Biochemist: The target is a PEGA domain-containing protein from Alcaligenaceae, possibly just one domain of it: MAVRVAVRPWGEVLINGRSRGVSPPLREISLAPGRYQVTVRNASAGDHSMTLTVAPDRPAVISHEFK

The starting binder is a nanobody: QVQLQESGGGLVQAGGSLRLSCVASGRTSGLDIDVWFRQAPGKERKFVAAIVFGALVYAESVKGRFTISRDNAKNTVHLQMNSLKPEDTAVYYCHSYDLERRESYWGKGTQVTVSS

In silico complex, binder last:
């Protein structure tokens, strides 16, 4: 399942503790249906964490704006 | 070790322009995340503009007026500031982040003062 990614100004995206890259330019992560612990990490602003549920036929988004 | 040095700040009338530069020296490989911040007196430091693996990002308050760019040959990041307003008055800091080494580098800042 494609999960859209949008972090401003930038953030490293970790899924269950494993880095998937930096948004931008990371725009999309492929995840199987299930529940995930997501952290977005910015060097100056710190971490923001959320639980993401990925389901069939339901677009999911990882989105966050750091100040 | 990486050292960052800002230049180009100063006093300018509202509506004017300034061009800031941030020169990186030392071990400069792996600096793919470059950010300008600013801090007004008594306020928190705020994001202004960034280059992130080539993508350009701007704070809404400066979009359309400021342009961030990079000269890779000179290891220099620029901030072109046009249509300046008194609320742009701040110390401007450059920041570079080495993702692989998890290391942040900061310049000492350059003062920008916009008079009305």
């Amino acid at each position: 399942m494609a999960v859209r990614v949008a972090v401003r100004p930038w953030g490293e995206v970790l899924i269950n503790g494993r880095s998937r890259g930096v948004s931008p330019p990371l725009r999309e992560i492929s995840l199987a249906p299930g529940r995930y612990q997501v952290t977005v990490r910015n060097a100056s602003a710190g971490d923001h964490s959320m639980t993401l549920t990925v389901a069939p036929d339901r677009p999911a988004v990882i989105s966050h704006e750091f100040k | 070790q990486v050292q960052l040095q800002e230049s180009g700040g100063g006093l300018v009338q509202a509506g004017g322009s300034l061009r800031l530069s941030c020169v990186a020296s030392g071990r400069t490989s792996g600096l793919d995340i470059d950010v300008w911040f600013r801090q007004a007196p008594g306020k928190e430091r705020k994001f202004v503009a960034a280059i992130v693996f080539g993508a350009l990002v701007y704070a809404e308050s400066v979009k359309g007026r400021f342009t961030i760019s990079r000269d890779n040959a000179k290891n220099t990041v620029h901030l072109q500031m046009n249509s300046l307003k008194p609320e742009d008055t701040a110390v401007y800091y450059c920041h570079s982040y080495d993702l692989e080494r998890r290391e942040s580098y900061w310049g000492k800042g350059t003062q920008v003062t916009v008079s009305s």

Where do they meet?

Structural biologist: Numbering each chain sequentially, without an antibody scheme, the target site includes strand residues Arg8, Glu12 and Val22 and loop residues Pro9, Trp10, Pro24, Pro25, Ala43 and Ser44. The binder brings all three CDR loops and some framework against it. These structures and every change in binding are computed, with no measurement to confirm them. Each mutant alters the binder and is compared with the template, the best design so far.

Biochemist: Is it correct to say that Phe53→Met + Tyr58→Trp outperforms the starting template?

Structural biologist: No, it is predicted to do far worse, with no reliable binding pose. In CDR2, Phe53 lay against target Val22 and Pro25, while residue 58 made a backbone hydrogen bond to target Arg8. Flexible methionine may replace a flat ring poorly, but either mutation could be responsible.

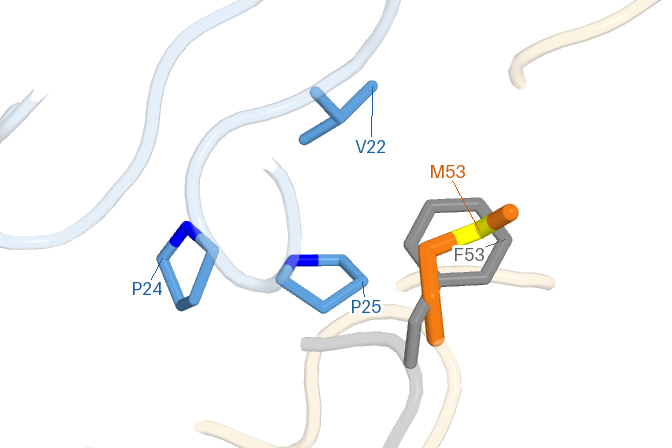
Phe53→Met by target Val22, Pro24 and Pro25, with the old side chain gray, the new one orange and target residues blue. Only one of the repeated predictions is pictured each time, with dashes for its possible hydrogen bonds; some don't hold up in repeat predictions, and the text doesn't count them.

Biochemist: Would you expect Ile33→Val + Ser104→Gln to loosen the hold?

Structural biologist: Yes, greatly; the prediction finds no convincing pose. Ile33 in CDR1 rested on target Trp10, whereas Ser104 in CDR3 only grazed target Ala43. Valine is one carbon shorter and may cover the indole ring less well, though the two mutations are not separated.

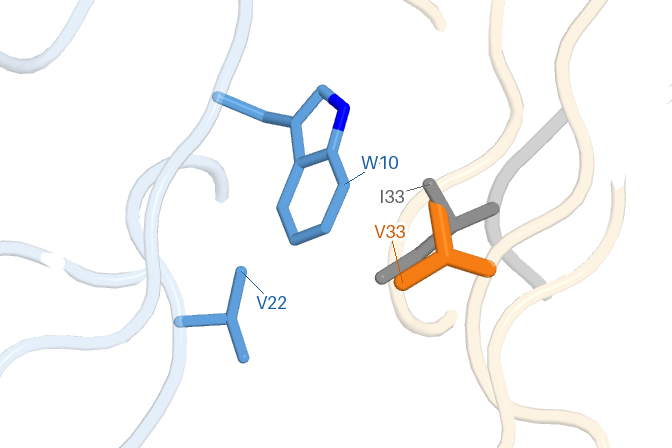
Ile33→Val with target Trp10 and Val22.

Biochemist: Does Ala55→Val + Arg101→Leu + Ser104→Gln represent an improvement?

Structural biologist: Yes, a predicted improvement, and it becomes the template. The longer Gln104 packs against target Ala43 and hydrogen-bonds to its backbone. Val55 in CDR2 keeps alanine's contact with target Pro24, and CDR3 residue 101 has no lasting contact either way. Framework Phe37 loses touch with target Ser44. The new bond is a plausible contributor, and glutamine's presence here makes Val33 the likelier culprit in the previous mutant.

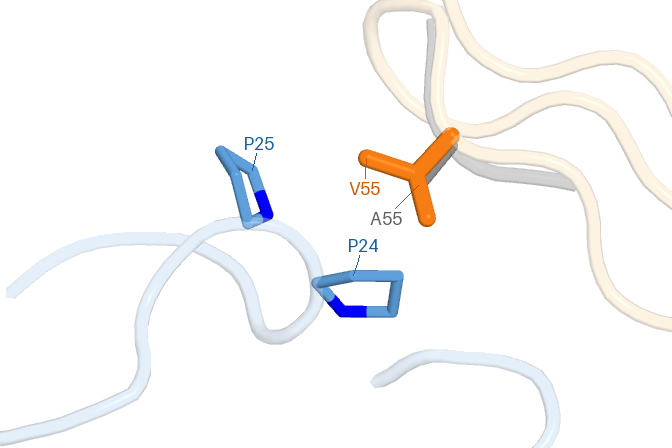
Ala55→Val beside target Pro24 and Pro25.

Biochemist: Any binding benefit from Phe53→Thr + Ala59→Thr?

Structural biologist: None; it is a large predicted liability. Thr53 loses target Val22 and merely brushes Pro24 and Pro25. CDR2 residue 59 gives up its faint contact with target Arg8, and Tyr58's hydrogen bond to that arginine goes too. Threonine is probably too small and polar to cover the patch as phenylalanine did.

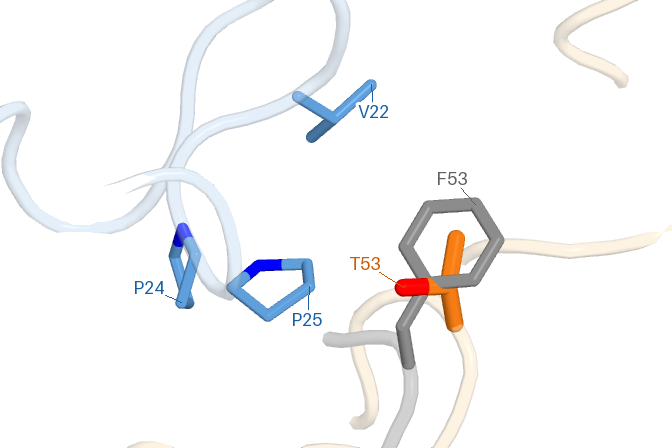
Phe53→Thr near target Val22, Pro24 and Pro25.

Biochemist: Would Val55→Ala + Tyr58→Trp likely compromise the hold?

Structural biologist: Yes, the modelled hold weakens. Yet Ala55 still meets target Pro24, and Trp58 keeps the backbone hydrogen bond to target Arg8, so the contacts leave the decline unexplained.

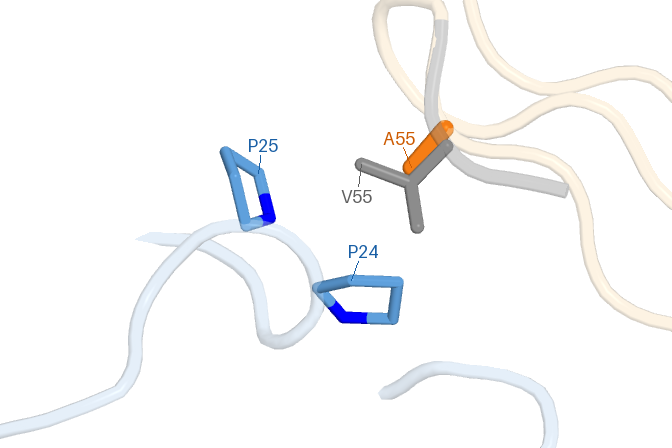
Val55→Ala next to target Pro24 and Pro25.

Biochemist: Tell me what Asp34→Asn + Asp98→Asn does to affinity.

Structural biologist: It raises predicted affinity, and both mutations enter the template. Neither position, in CDR1 and CDR3 respectively, contacts the target steadily before or after. Removing two negative charges with little change in shape might help the loops holding neighboring Ile33 and Tyr97, but that is conjecture.

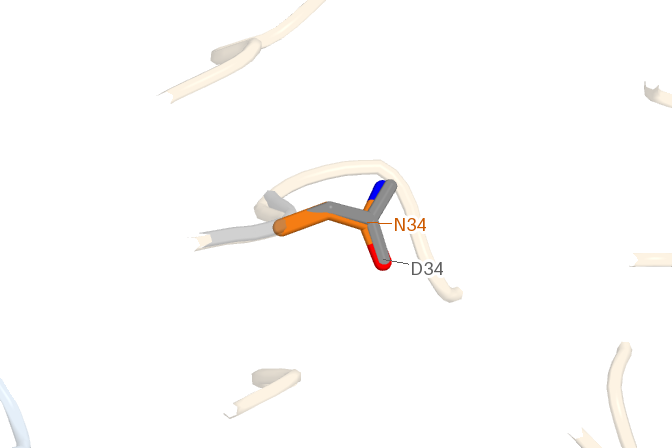
Asp34→Asn, with no target residue close enough to draw.

Biochemist: Does Val52→Asp + Arg102→His outperform that template?

Structural biologist: No, it falls far behind in the prediction and has no dependable pose. Val52 in CDR2 sat against target Trp10 and Pro24, an awkward nonpolar setting for a carboxylate. Arg102 in CDR3 formed a salt bridge with target Glu12, which the shorter, mostly neutral histidine is unlikely to reproduce. Either could explain it.

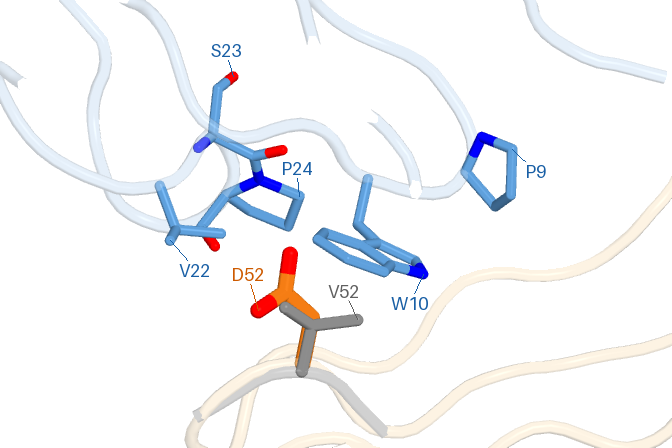
Val52→Asp laid onto the template's pose, with target Pro9, Trp10, Val22, Ser23 and Pro24.

Biochemist: Would you expect Tyr58→His + Glu100→Arg to loosen the hold?

Structural biologist: No, the computed hold tightens, so this is the new template. Tyr58 had lost steady contact with the target by now, and His58 restores the backbone hydrogen bond to target Arg8. Framework Phe47 also picks up target Lys67. CDR3 residue 100 makes no stable contact with either charge. A backbone bond needs no particular side chain, so histidine may help indirectly, and the credit cannot be divided.

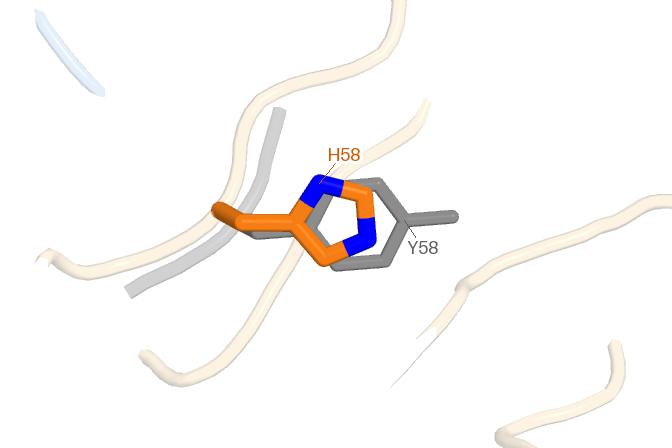
Tyr58→His, with no target residue near enough to be shown.

Biochemist: Is Phe53→Leu + Val55→Ala an improvement?

Structural biologist: No, a large predicted regression. Leu53 still meets target Val22 and Pro25, but Ala55 reaches only Pro24, where valine now spans both prolines. Binder Phe47 also loses target Lys67. Shrinking two nearby side chains may leave the prolines too thinly covered.

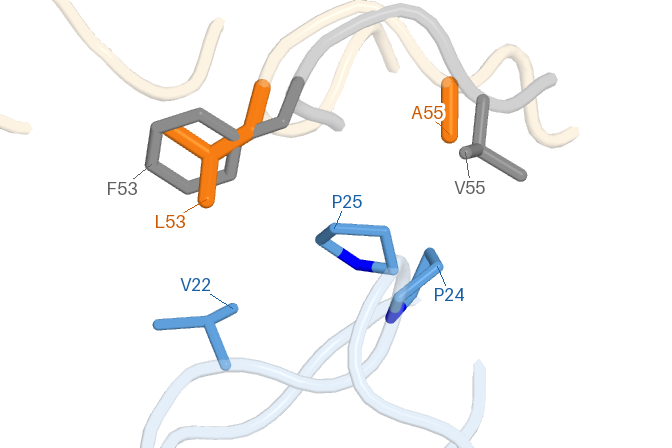
Phe53→Leu and Val55→Ala with target Val22, Pro24 and Pro25.

Biochemist: Is there any benefit from Phe53→Leu + Tyr97→Asp?

Structural biologist: None; predicted binding is far worse, without a credible pose. Tyr97 in CDR3 lay against target Trp10 and Ala43, and aspartate replaces that broad ring with a small charged group. Leu53 kept a pose in the previous mutant, which suggests Asp97 adds damage of its own.

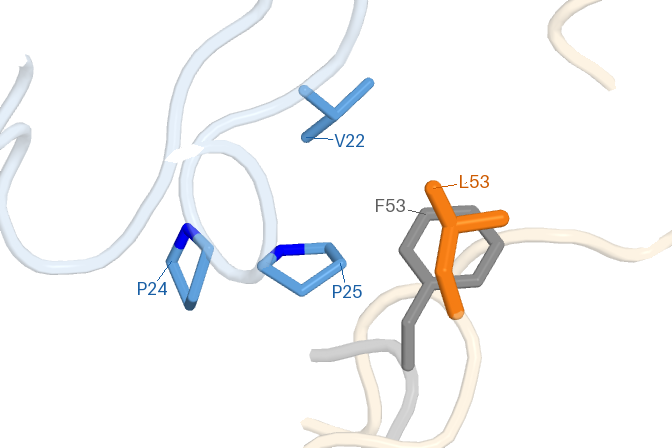
Phe53→Leu alongside target Val22, Pro24 and Pro25.

Biochemist: Would Val57→Phe + Tyr97→Lys + Arg102→Ser compromise the hold?

Structural biologist: Very likely; the model shows a large loss and no settled pose. Val57 in CDR2 fitted against target Arg8 and Pro9, where phenylalanine may be too bulky. The mutant also gives up the ring against target Trp10 and the charge paired with target Glu12, so no single cause stands out.

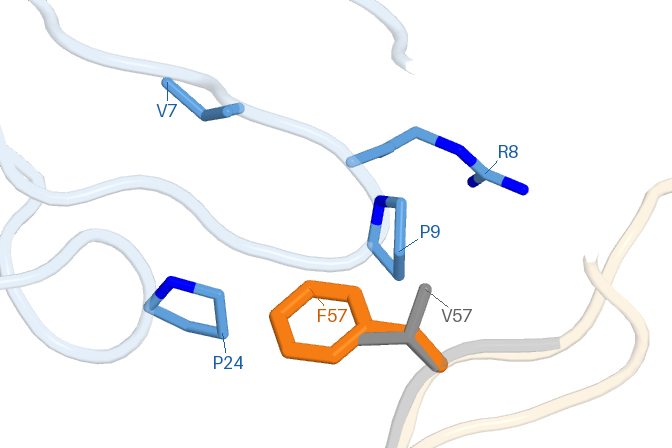
Val57→Phe laid onto the template's pose, with target Val7, Arg8, Pro9 and Pro24.

Biochemist: What does Val55→Leu + Val57→Phe do to affinity?

Structural biologist: It lowers predicted affinity sharply, leaving no trustworthy pose. One valine covered target Pro24 and Pro25, the other target Arg8 and Pro9. Both replacements are hydrophobic but larger, so I suspect crowding against the rigid prolines.

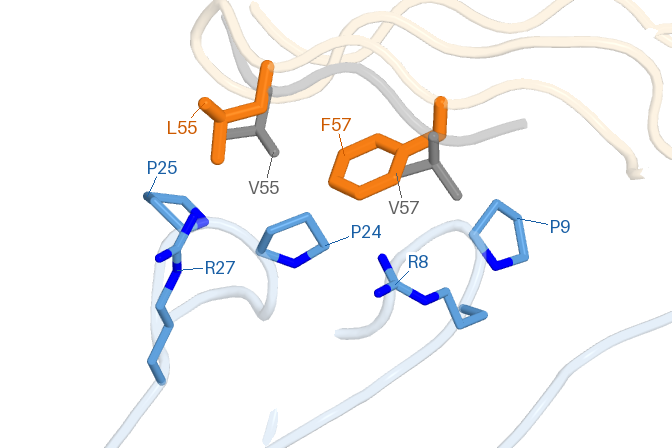
Val57→Phe and Val55→Leu with target Arg8, Pro9, Pro24, Pro25 and Arg27.

Biochemist: Is it correct that Ile33→Thr + Val57→Ile + Arg102→Asn outperforms the template?

Structural biologist: No, it is predicted to underperform badly, with no clear pose. Threonine brings a hydroxyl where isoleucine met target Trp10, and neutral asparagine cannot form the salt bridge to target Glu12. Ile57 adds just one carbon beside target Arg8 and Pro9, but its effect cannot be read in this company.

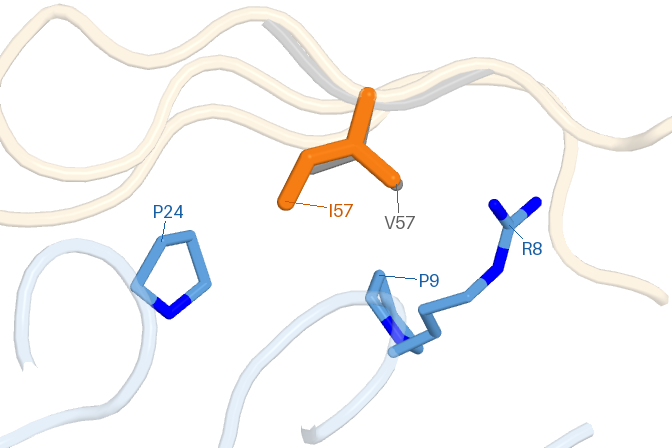
Val57→Ile laid onto the template's pose, near target Arg8, Pro9 and Pro24.

Biochemist: Should Ile33→Leu + Arg102→Gly loosen the hold?

Structural biologist: Yes, considerably, and the prediction settles on no pose. Leucine has isoleucine's size but branches differently, which could alter the fit on target Trp10. Glycine removes the partner for target Glu12 and makes CDR3 more flexible, which might be enough alone.

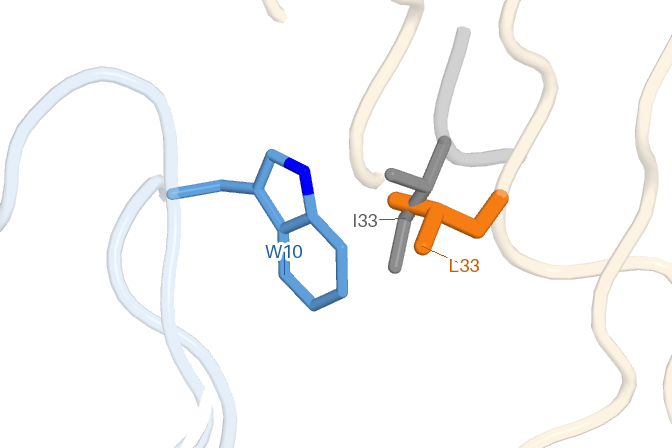
Ile33→Leu beside target Trp10.

Biochemist: Does Gly54→Asp + Val55→Ser improve binding?

Structural biologist: No, predicted binding is about the same, and the template stays. CDR2 residue 54 has no steady contact in either form. Ser55 keeps target Pro24, though both it and binder Phe53 lose Pro25. Position 55 apparently can accept a small polar residue, at least beside Asp54.

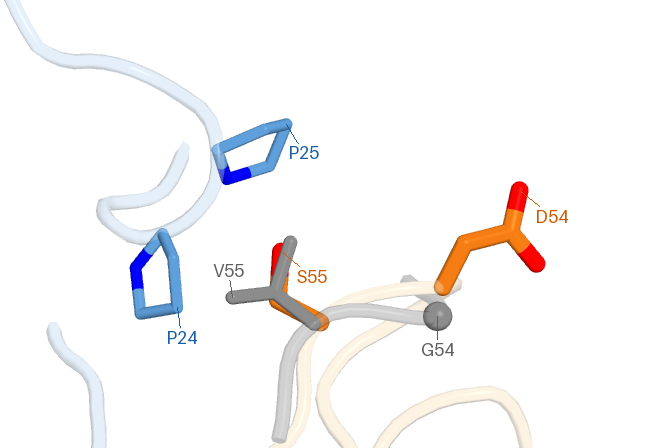
Val55→Ser and Gly54→Asp near target Pro24 and Pro25.

Biochemist: Any benefit from Gly54→Asp + Arg100→Glu + Gln104→Ser?

Structural biologist: None; it is a predicted liability. Ser104 only skims target Ala43, losing glutamine's packing and hydrogen bond, while residues 54 and 100 still lack steady contacts. Binder Phe37 regains target Ser44, but target Lys67 loses both Phe47 and a salt bridge the template makes through framework Glu44. This fits a useful role for Gln104, although the shift toward negative charge could also matter.

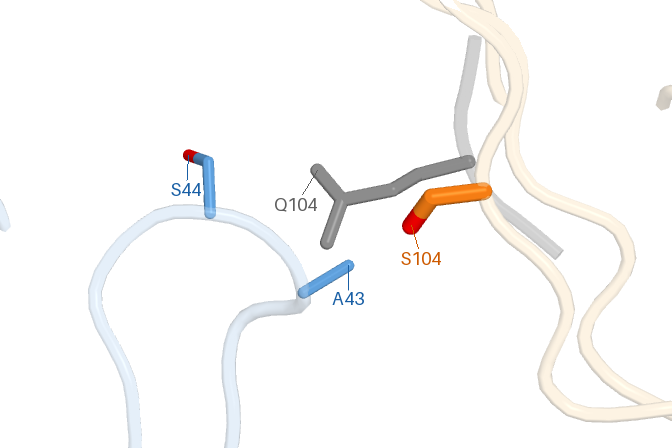
Gln104→Ser with target Ala43 and Ser44.

Biochemist: Would Tyr97→Trp + Arg102→Asn likely compromise the hold?

Structural biologist: Yes, severely in the model, which gives no reliable pose. Tryptophan remains aromatic but may be too large for tyrosine's place against target Trp10 and Ala43. Asparagine also forfeits the salt bridge to target Glu12, so the larger ring cannot be judged alone.

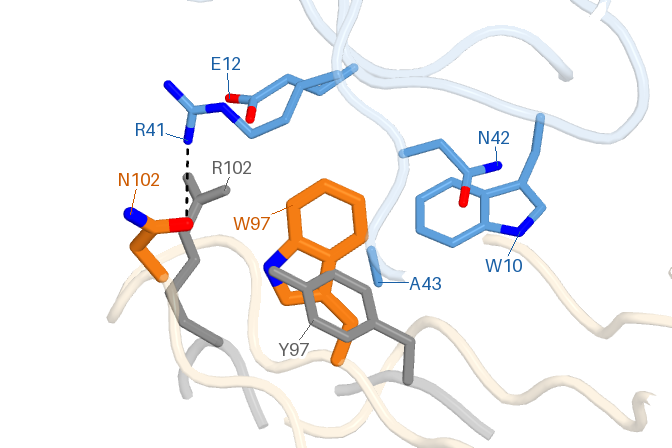
Tyr97→Trp and Arg102→Asn with target Trp10, Glu12, Arg41, Asn42 and Ala43.

Biochemist: Tell me what Ser29→Asp + Phe53→Leu does to affinity.

Structural biologist: It lowers predicted affinity. CDR1 residue 29 makes no lasting contact either way. Leu53 retains target Val22 and Pro25, while binder Phe47 loses target Lys67. Every mutant containing Leu53 falls behind, suggesting that the flat ring fits this patch better, though leucine is never tried alone.

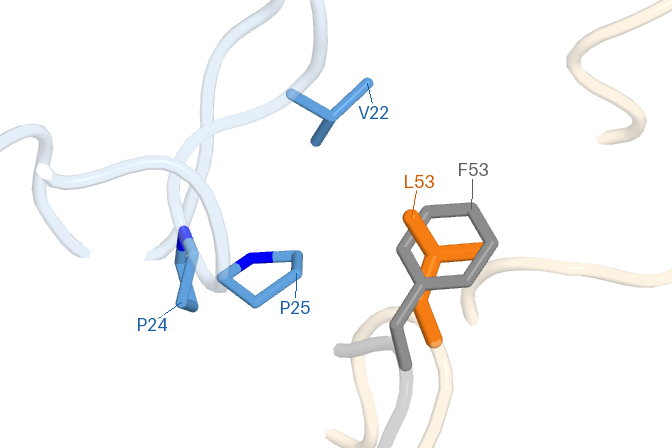
Phe53→Leu against target Val22, Pro24 and Pro25.

Biochemist: Which design comes out best overall?

Structural biologist: The one carrying Asp34→Asn + Ala55→Val + Tyr58→His + Asp98→Asn + Glu100→Arg + Arg101→Leu + Ser104→Gln. It is predicted to bind far better than the start, with a confidently modelled interface: QVQLQESGGGLVQAGGSLRLSCVASGRTSGLDINVWFRQAPGKERKFVAAIVFGVLVHAESVKGRFTISRDNAKNTVHLQMNSLKPEDTAVYYCHSYNLRLREQYWGKGTQVTVSS

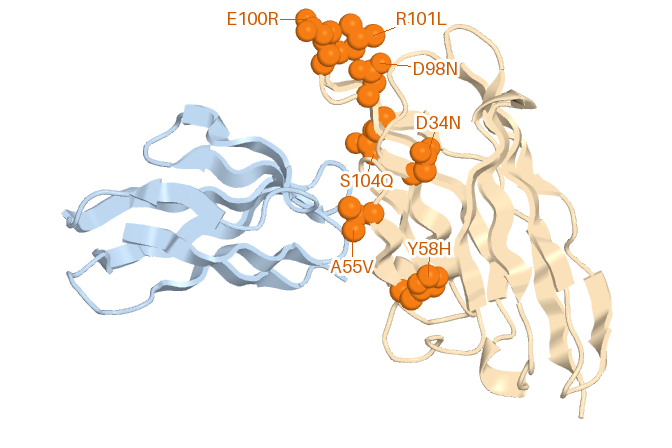
The whole final complex, with the target pale blue, the binder pale orange and side chains that differ from the start as orange spheres.

Biochemist: So what does this target want from a binder?

Structural biologist: The predictions favor closely fitted nonpolar side chains on its tryptophan and prolines. Binder Ile33, Val52 and Tyr97 surround target Trp10, Phe53 covers target Val22 and Pro25, and Val57 meets target Arg8 and Pro9. Binder Leu99 on target Val22, Phe47 on target Pro9 and Trp106 on target Ser44 add packing, but are never varied. Position 55 favors a compact residue, with valine spanning target Pro24 and Pro25.

Around that core, they favor Arg102 paired with target Glu12, Gln104 reaching the backbone of target Ala43, and His58 bonding through the backbone to target Arg8, with framework Glu44 and Phe47 on target Lys67. Replacing the binder's acidic residues at 34, 98 and 100 accompanies predicted gains, for reasons direct contacts do not reveal.

They disfavor losing the ring at 53, enlarging Val57, putting charge at 52 or 97, and replacing Ile33, Tyr97 or Arg102, even conservatively. Since mutations always come in groups, each of these preferences is an inference from the overall pattern.